Single replacements in a nanobody against an Endozoicomonas helicase

Target, a helicase from Endozoicomonas or possibly one domain of it: MKFRMLLWILGQMMKRASKKSAAFQKTLKDQNLTFQLSSKDGVARHFVVKDEKVYPKSGTTSEPTFELSFSSAKKGFEILTAKKSQVAFMKGVQEKDIIASGDLSKIMWFQSMTAAMKR

Starting binder, a 125-residue nanobody: DVQLVESGGGLVNPGGSLRLSCAASGRTLSDDIMGWFRQAPGKEREFVVAIIPNGLTFDAVSLEGRFTISRDNAKNTVYLQINSLRPEDTAVYYCASIRDDPDDSDDILAYFGYWGQGTLVTVSS

The two are predicted to dock like this:
């Protein structure tokens, strides 16, 4: 599944941006959380954010701060690689292609963090 | 049946530039993760740069931004622009496409399953 590689690539991009991008570094300030990206068909990675660094990990964790669960790996790939990514994300939530759980106040943080990574 | 065909390799002087092409058949590149790798004599194949469908790119840090991937969806072709060529860039350059169902790995090479035969770039010393 392409979604496995995409989640790995996103982790590597976050690690690099934490060292090279002032905009991305600002989004990590004072953050201490773990988020999980997964699909109903069995793909998962989680990401530990602390000390202004990102630590990507394979598989699931039992108590992530929040999780975005995609209805399928195919949907996860399409939404996360969409040209208009924030529009695709909002549509995915509305159509139940994304189920968010845990501390939902961190969804805005996730969106700002991913937008800063594109810079 | 996926086929990837690289072209554009050759002999260049240090400081020069070169553009490699990778034409694909049997797969639509615009929907896929594509990458370039290289293999110098006596060394393992190493990652150069990749592009994902939304246009984001991810390159190897050690290459200092001298390598730029781009895509022409109408021609189903991916390009590698190599600038400020150095003798250590001498290698066979491979175009690659993601395998159909890769397992989790910490090695980016393990995610690619379709490869071209390569094109040789030689930078004179």
């Amino acid at each position: 599944m392409k979604f496995r590689m995409l989640l790995w690539i996103l982790g590597q991009m976050m690690k690099r941006a934490s060292k090279k991008s002032a905009a991305f570094q600002k989004t990590l300030k004072d953050q201490n959380l773990t988020f999980q990206l997964s699909s109903k068909d069995g793909v998962a990675r989680h990401f530990v954010v602390k000390d202004e660094k990102v630590y990507p990990k394979s598989g699931t964790t039992s108590e992530p701060t929040f999780e975005l669960s995609f209805s399928s790996a195919k949907k996860g790939f399409e939404i996360l690689t969409a040209k208009k990514s924030q529009v695709a994300f909002m549509k995915g939530v509305q159509e139940k292609d994304i189920i968010a759980s845990g501390d939902l106040s961190k969804i805005m943080w996730f969106q700002s963090m991913t937008a800063a990574m594109k810079r | 049946d996926v086929q990837l065909v690289e072209s554009g390799g050759g002999l260049v002087n240090p400081g020069g530039s070169l553009r490699l092409s990778c034409a694909a058949s049997g797969r639509t590149l615009s929907d896929d993760i594509m990458g370039w790798f290289r293999q110098a004599p006596g060394k393992e194949r190493e990652f150069v740069v990749a592009i994902i469908p939304n246009g984001l790119t991810f390159d190897a840090v050690s290459l200092e931004g001298r390598f730029t991937i781009s895509r022409d969806n109408a021609k189903n072709t991916v390009y590698l622009q190599i600038n400020s060529l150095r003798p250590e860039d001498t290698a066979v350059y491979y175009c690659a496409s993601i395998r159909d169902d890769p397992d989790d790995s910490d090695d980016i090479l393990a995610y690619f399953g379709y490869w071209g035969q390569g094109t040789l770039v030689t930078v004179s010393s």

The site is largely helical, with a hydrophobic surface formed by target Met5, Leu6, Trp8, Ile9, Met13 and Phe77, and positive charge from Lys2, Arg4 and Arg16. The binder's CDR1 touches target Lys2, Met5, Ile9 and Phe77, its CDR2 spans Arg16 to Thr81, and its acidic CDR3 covers the target's N-terminal end. Numbering is sequential along each chain and follows no antibody scheme. All complexes are computed models, and the outcomes drawn from them are predictions, not measurements.

Trial 1 is p.Asp106Leu in CDR3, which is predicted to make a looser binder than the starting design. Asp106 only grazes target Trp8 and Arg45, and the leucine just brushes Trp8, while binder Tyr111 loses its packing against target Arg4. The replacement may give up a useful negative charge without burying much hydrophobic surface in return. The starting sequence remains the working design.

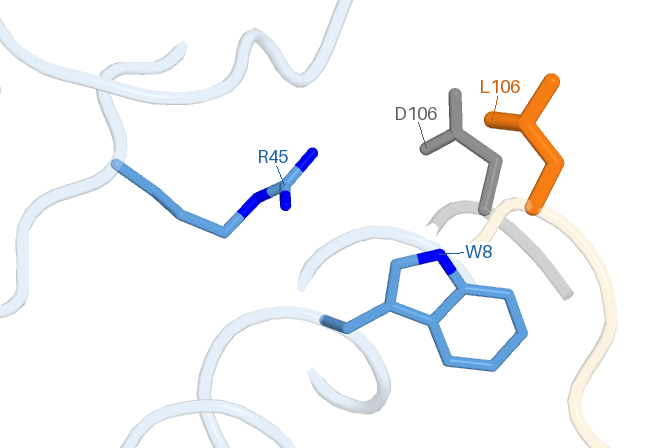
The p.Asp106Leu replacement, with the old side chain in gray, the new one in orange, and target Trp8 and Arg45 in blue. Here and below, any dashes link polar atoms that lie close in one sampled model; the text counts only contacts that most of the models share.

In trial 2, the CDR2 variant p.Phe58Leu, the binder's modelled hold on the target is stronger. Phe58 lies against target Gln12, Met13 and Arg16. Leucine keeps Gln12 and Met13, and binder Ile52 gains contact with target Ile9 and Met13. The smaller side chain may let the loop settle closer to the helix. Leu58 enters the working design.

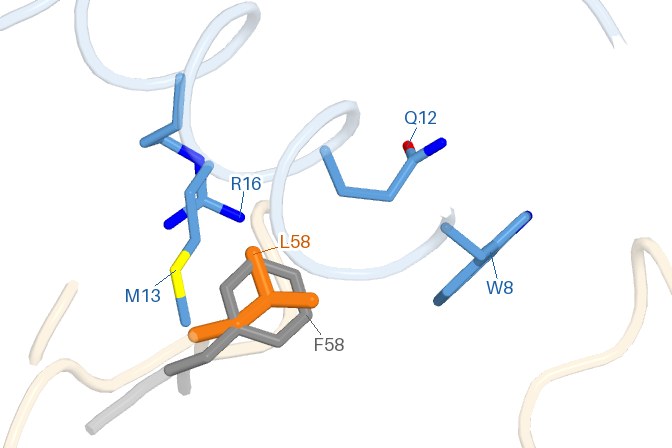
The p.Phe58Leu replacement beside target Trp8, Gln12, Met13 and Arg16.

Taken on its own, p.Asp59Arg in trial 3 is predicted to disfavor binding. This CDR2 aspartate holds target Arg16 through a backbone hydrogen bond and a salt bridge. Arginine preserves the hydrogen bond but sets one positive charge beside another, the likely source of the penalty. Binder Ile52 also slips off target Met13. Asp59 stays.

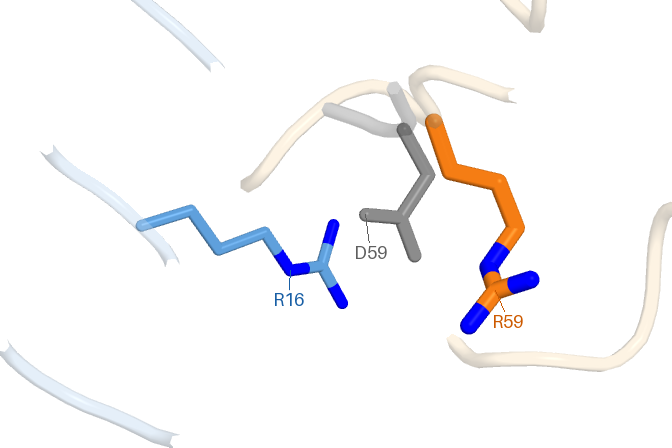
The p.Asp59Arg replacement beside target Arg16.

Trial 4, p.Asp104Glu in CDR3, is expected to give a tighter binder than the working design. Asp104, paired with target Arg4 in the starting model, by now forms a salt bridge with target Arg45 and a hydrogen bond with target Ser58. Glutamate keeps both, and binder Asp101 gains a salt bridge to target Arg4. The extra methylene may give the loop enough slack to reach both arginines. Glu104 is carried forward.

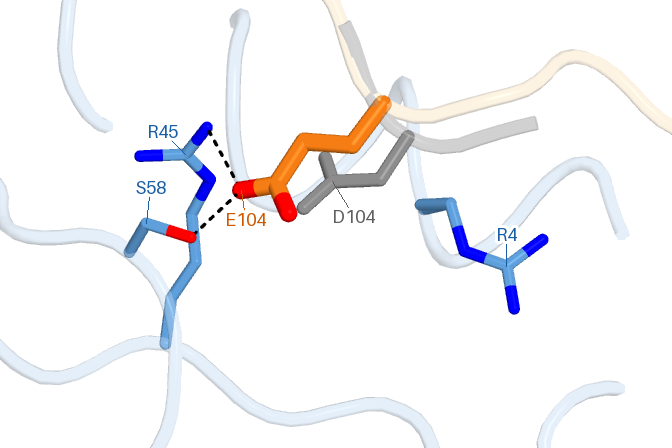
The p.Asp104Glu replacement with target Arg4, Arg45 and Ser58.

In trial 5, the CDR2 variant p.Ile52Phe, the predicted hold is much weaker. Ile52 nestles among target Leu6, Ile9 and Met13. The variant cannot be placed reliably on the target, so its contacts are unknown, but a rigid aromatic ring is plausibly too bulky for this space. The working design keeps Ile52.

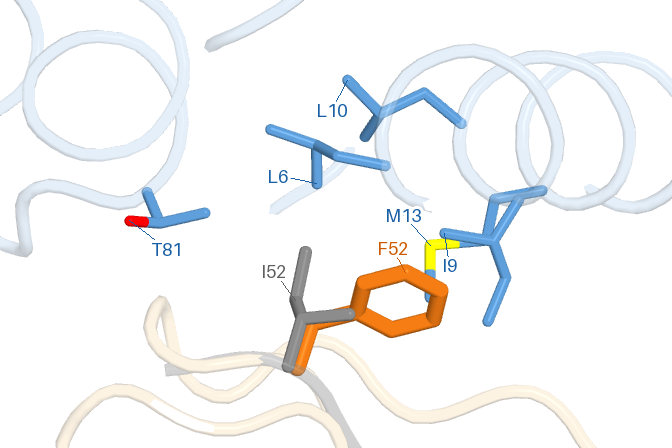
The p.Ile52Phe variant laid onto the working design's pose, with target Leu6, Ile9, Leu10, Met13 and Thr81.

By itself, p.Asp100Tyr in trial 6 is computed to disfavor binding strongly. Asp100 in CDR3 makes only glancing contact with target Met1 and Lys2, and tyrosine merely skims Met1. These contacts do not explain so large a drop, though losing an acid near the basic N-terminus may contribute. Asp100 is retained.

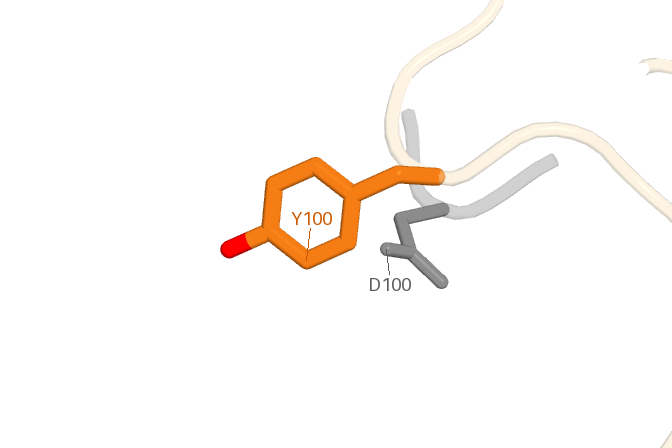
The p.Asp100Tyr replacement, with no target residue near enough to be drawn.

Trial 7, p.Tyr111Thr in CDR3, is predicted to make a far looser binder. Tyr111 rests on target Met5 and Trp8, whereas threonine reaches only Met5. Binder Asp106 picks up Trp8 and binder Ile33 gains target Ile9, but CDR2 loses the hydrogen bonds from Asn54 to target Thr81 and from Asp59 to target Arg16, along with Leu58's contact with Ile9. A short side chain seems a poor substitute for a broad ring here, and Tyr111 stays.

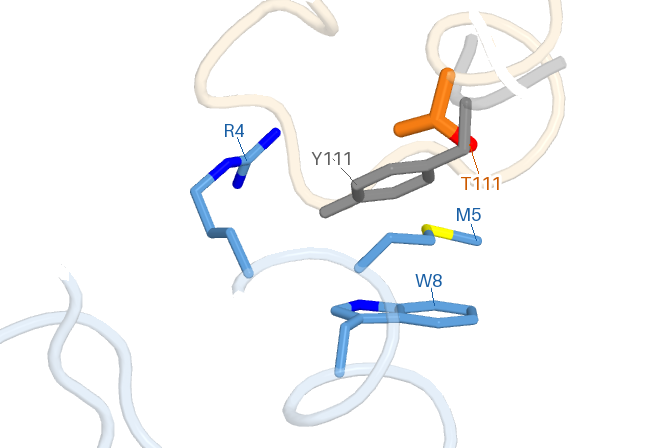
The p.Tyr111Thr replacement with target Arg4, Met5 and Trp8.

In trial 8, the CDR3 variant p.Ser105Thr, the computed hold is stronger. Both residues hydrogen-bond to target Trp8 through the binder's backbone, and neighbouring Asp106 now adds its own hydrogen bond to Trp8. Threonine's branched side chain may steady the loop in a shape that suits the tryptophan. Thr105 joins the working design.

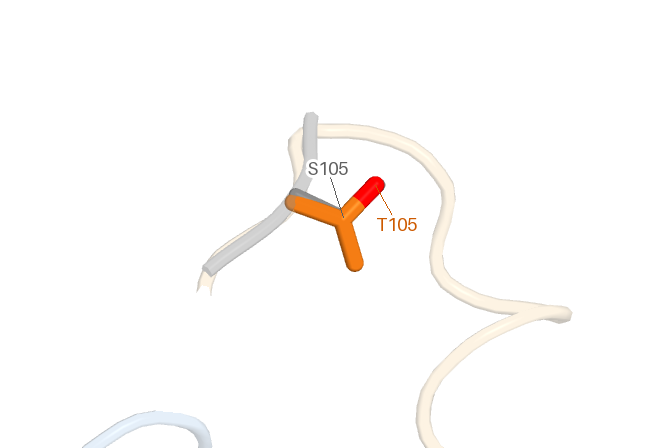
The p.Ser105Thr replacement, with no target residue close enough to appear.

Taken alone, p.Tyr111Asp in trial 9 is predicted to disfavor binding heavily. Aspartate keeps the tyrosine's contact with target Met5 but loses Trp8. Hydrogen bonds from binder Asp31, Asn54 and Asp101 to target Lys2, Thr81 and Met1, respectively, also disappear. Although the site is basic, this position seems to need nonpolar surface more than charge. The replacement is dropped.

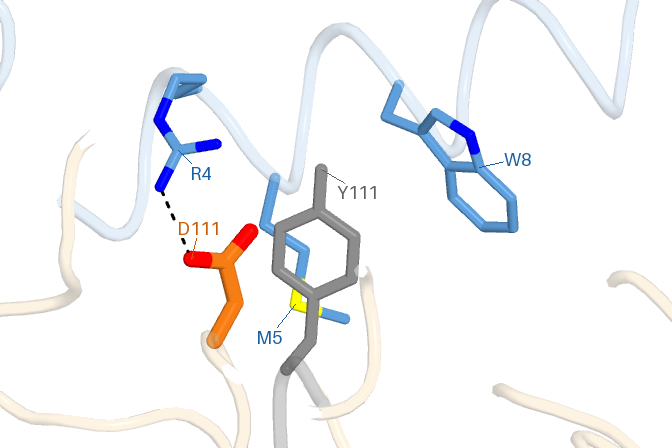
The p.Tyr111Asp replacement with target Arg4, Met5 and Trp8.

Trial 10, p.Tyr111Gly, is expected to give a much looser binder. Without the ring that covers target Met5 and Trp8, the position makes no lasting contact. Binder Ile33 gains target Ile9, but binder Asp31 loses its bond to target Lys2 and binder Asn54 lets go of target Thr81. Threonine, aspartate and glycine all fail to reach Trp8, which suggests that spanning Met5 and Trp8 is what matters. Tyr111 is kept.

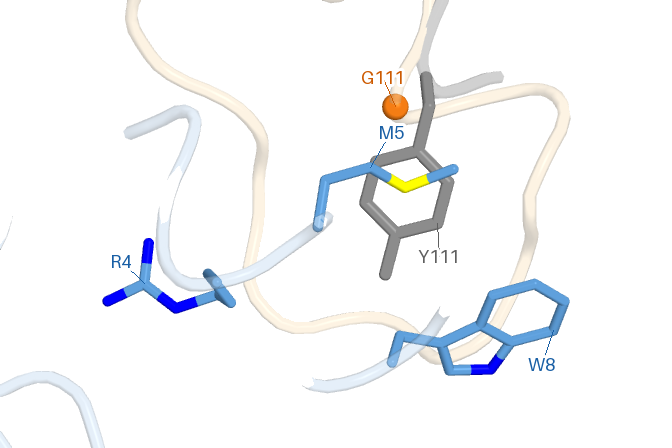
The p.Tyr111Gly replacement with target Arg4, Met5 and Trp8.

In trial 11, the CDR2 variant p.Leu56Val, the modelled hold is far weaker. Leu56 bridges target Met13, Met117 and Lys118, while valine touches only Met13, probably because it is too short. Binder Ile52 loses Met13, and binder Glu104 trades its hydrogen bond to target Ser58 for simple packing. New contacts from binder Asp32 to target Lys2 and binder Ile33 to target Ile9 do not compensate. Leu56 stays.

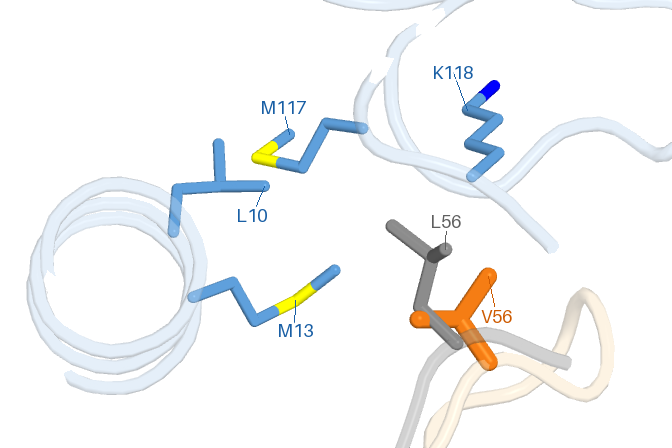
The p.Leu56Val replacement with target Leu10, Met13, Met117 and Lys118.

On its own, p.Asn54Trp in trial 12 is computed to disfavor binding strongly. Asn54 in CDR2 sits against target Thr81, with a hydrogen bond joining their backbones. Tryptophan still touches Thr81 and bonds to its backbone, but the backbone pairing is gone. Binder Ile52, Leu56 and Leu58 lose target Leu6, Met117 and Ile9, respectively, although binder Ile33 and Tyr111 gain target Ile9 and Arg4. The large indole may lever CDR2 out of position. Asn54 is retained.

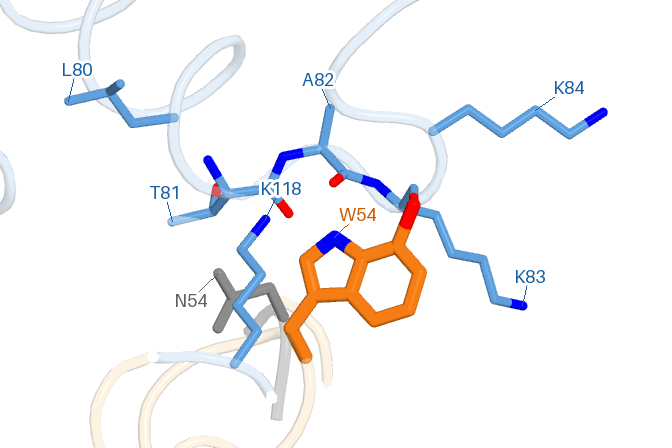
The p.Asn54Trp replacement with target Leu80, Thr81, Ala82, Lys83, Lys84 and Lys118.

Trial 13, p.Pro53Leu in CDR2, is predicted to loosen binding greatly. Proline lies against target Phe77 and Thr81, and leucine keeps only Thr81. Binder Ile52 shifts from target Leu6 and Met13 to Phe77, which binder Ile33 loses. Added backbone hydrogen bonds from CDR3 to target Met1 and Arg4 do not offset this. The proline ring probably helps fix the turn that positions Ile52, and Pro53 stays.

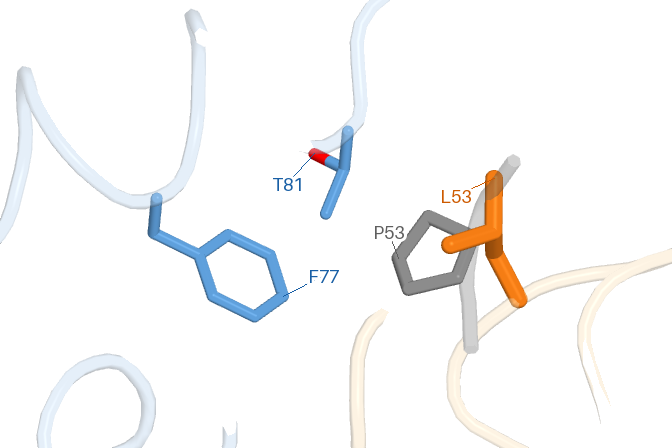
The p.Pro53Leu replacement with target Phe77 and Thr81.

In trial 14, the p.Leu58Phe variant, the predicted hold is weaker. The restored phenylalanine touches target Ile9, Gln12, Met13 and Arg16, just as leucine now does. The difference lies elsewhere: binder Ile52 loses target Leu6 and binder Leu56 loses target Met117, though binder Asp32 gains a salt bridge to target Lys2. As trial 2 suggests, the ring seems to hinder its neighbours' packing. Leu58 remains.

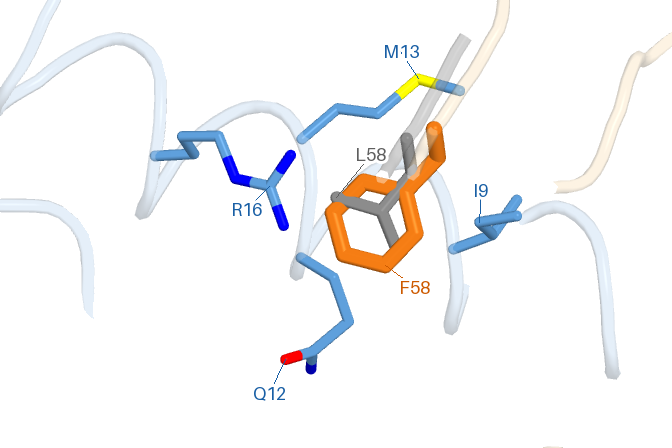
The p.Leu58Phe replacement with target Ile9, Gln12, Met13 and Arg16.

Taken by itself, p.Pro53Asp in trial 15 is expected to disfavor binding sharply. Aspartate keeps target Phe77, gives up Thr81 and forms a salt bridge with target Lys2. Binder Asp106 and Tyr111 also gain target Arg45 and Arg4. However, binder Asn54 exchanges its backbone pairing with Thr81 for a different hydrogen bond, and binder Ile33 and Ile52 lose target Phe77 and Met13. Extra salt bridges apparently cannot pay for a disturbed turn. Pro53 is kept.

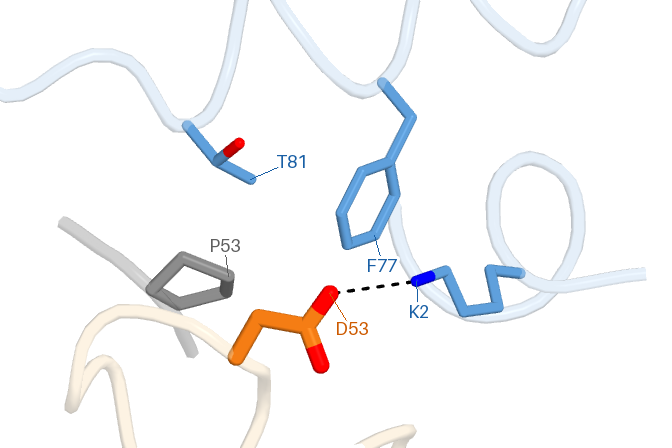
The p.Pro53Asp replacement with target Lys2, Phe77 and Thr81.

Trial 16, p.Ile52Thr, is predicted to make a much looser binder. Where isoleucine fits against target Leu6, Ile9 and Met13, the smaller, polar threonine only grazes Leu6 and Ile9. Binder Asn54 loses its backbone bond to target Thr81, and binder Leu56 loses target Met117. In CDR1, Ile33 gains target Ile9, an Asp32 salt bridge replaces Asp31's bond to target Lys2, and Arg27 brings a like charge near that lysine. Together with trial 5, this points to a need for a medium-sized hydrophobic residue. Ile52 stays.

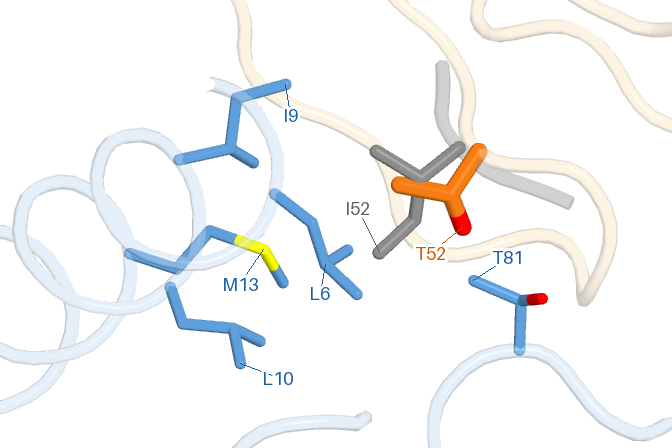
The p.Ile52Thr replacement with target Leu6, Ile9, Leu10, Met13 and Thr81.

The best design overall is p.Phe58Leu + p.Asp104Glu + p.Ser105Thr. It is predicted to bind far better than the starting nanobody, and its interface is modelled with confidence.

Final sequence: DVQLVESGGGLVNPGGSLRLSCAASGRTLSDDIMGWFRQAPGKEREFVVAIIPNGLTLDAVSLEGRFTISRDNAKNTVYLQINSLRPEDTAVYYCASIRDDPDETDDILAYFGYWGQGTLVTVSS

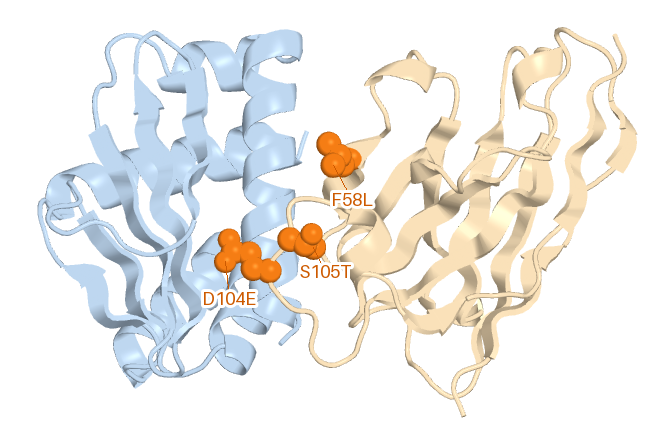
The whole final complex, with the target in pale blue, the binder in pale orange, and the side chains of p.Phe58Leu + p.Asp104Glu + p.Ser105Thr as orange spheres.

Against this target, the predictions favor a closely fitted, mostly aliphatic CDR2. Binder Ile52 sits among target Leu6, Ile9 and Met13, binder Leu56 reaches target Met117 and Lys118, and leucine suits position 58 better than phenylalanine. Binder Pro53 and Asn54 hold the turn against target Phe77 and Thr81. In CDR3, the models prefer the aromatic Tyr111 across target Met5 and Trp8, and threonine over serine at 105.

Around that core, the predictions favor acids on the binder: Asp59 facing target Arg16, Asp101 facing target Arg4 and the longer Glu104 facing target Arg45, with Asp100 and Asp106 left in place. They argue against positive charge at 59, bulky rings at 52 or 54, shorter side chains at 52, 56 or 111, and replacing Pro53, even for a salt bridge. The predicted gains come from conservative replacements that keep most of their own contacts while other binder residues gain new ones.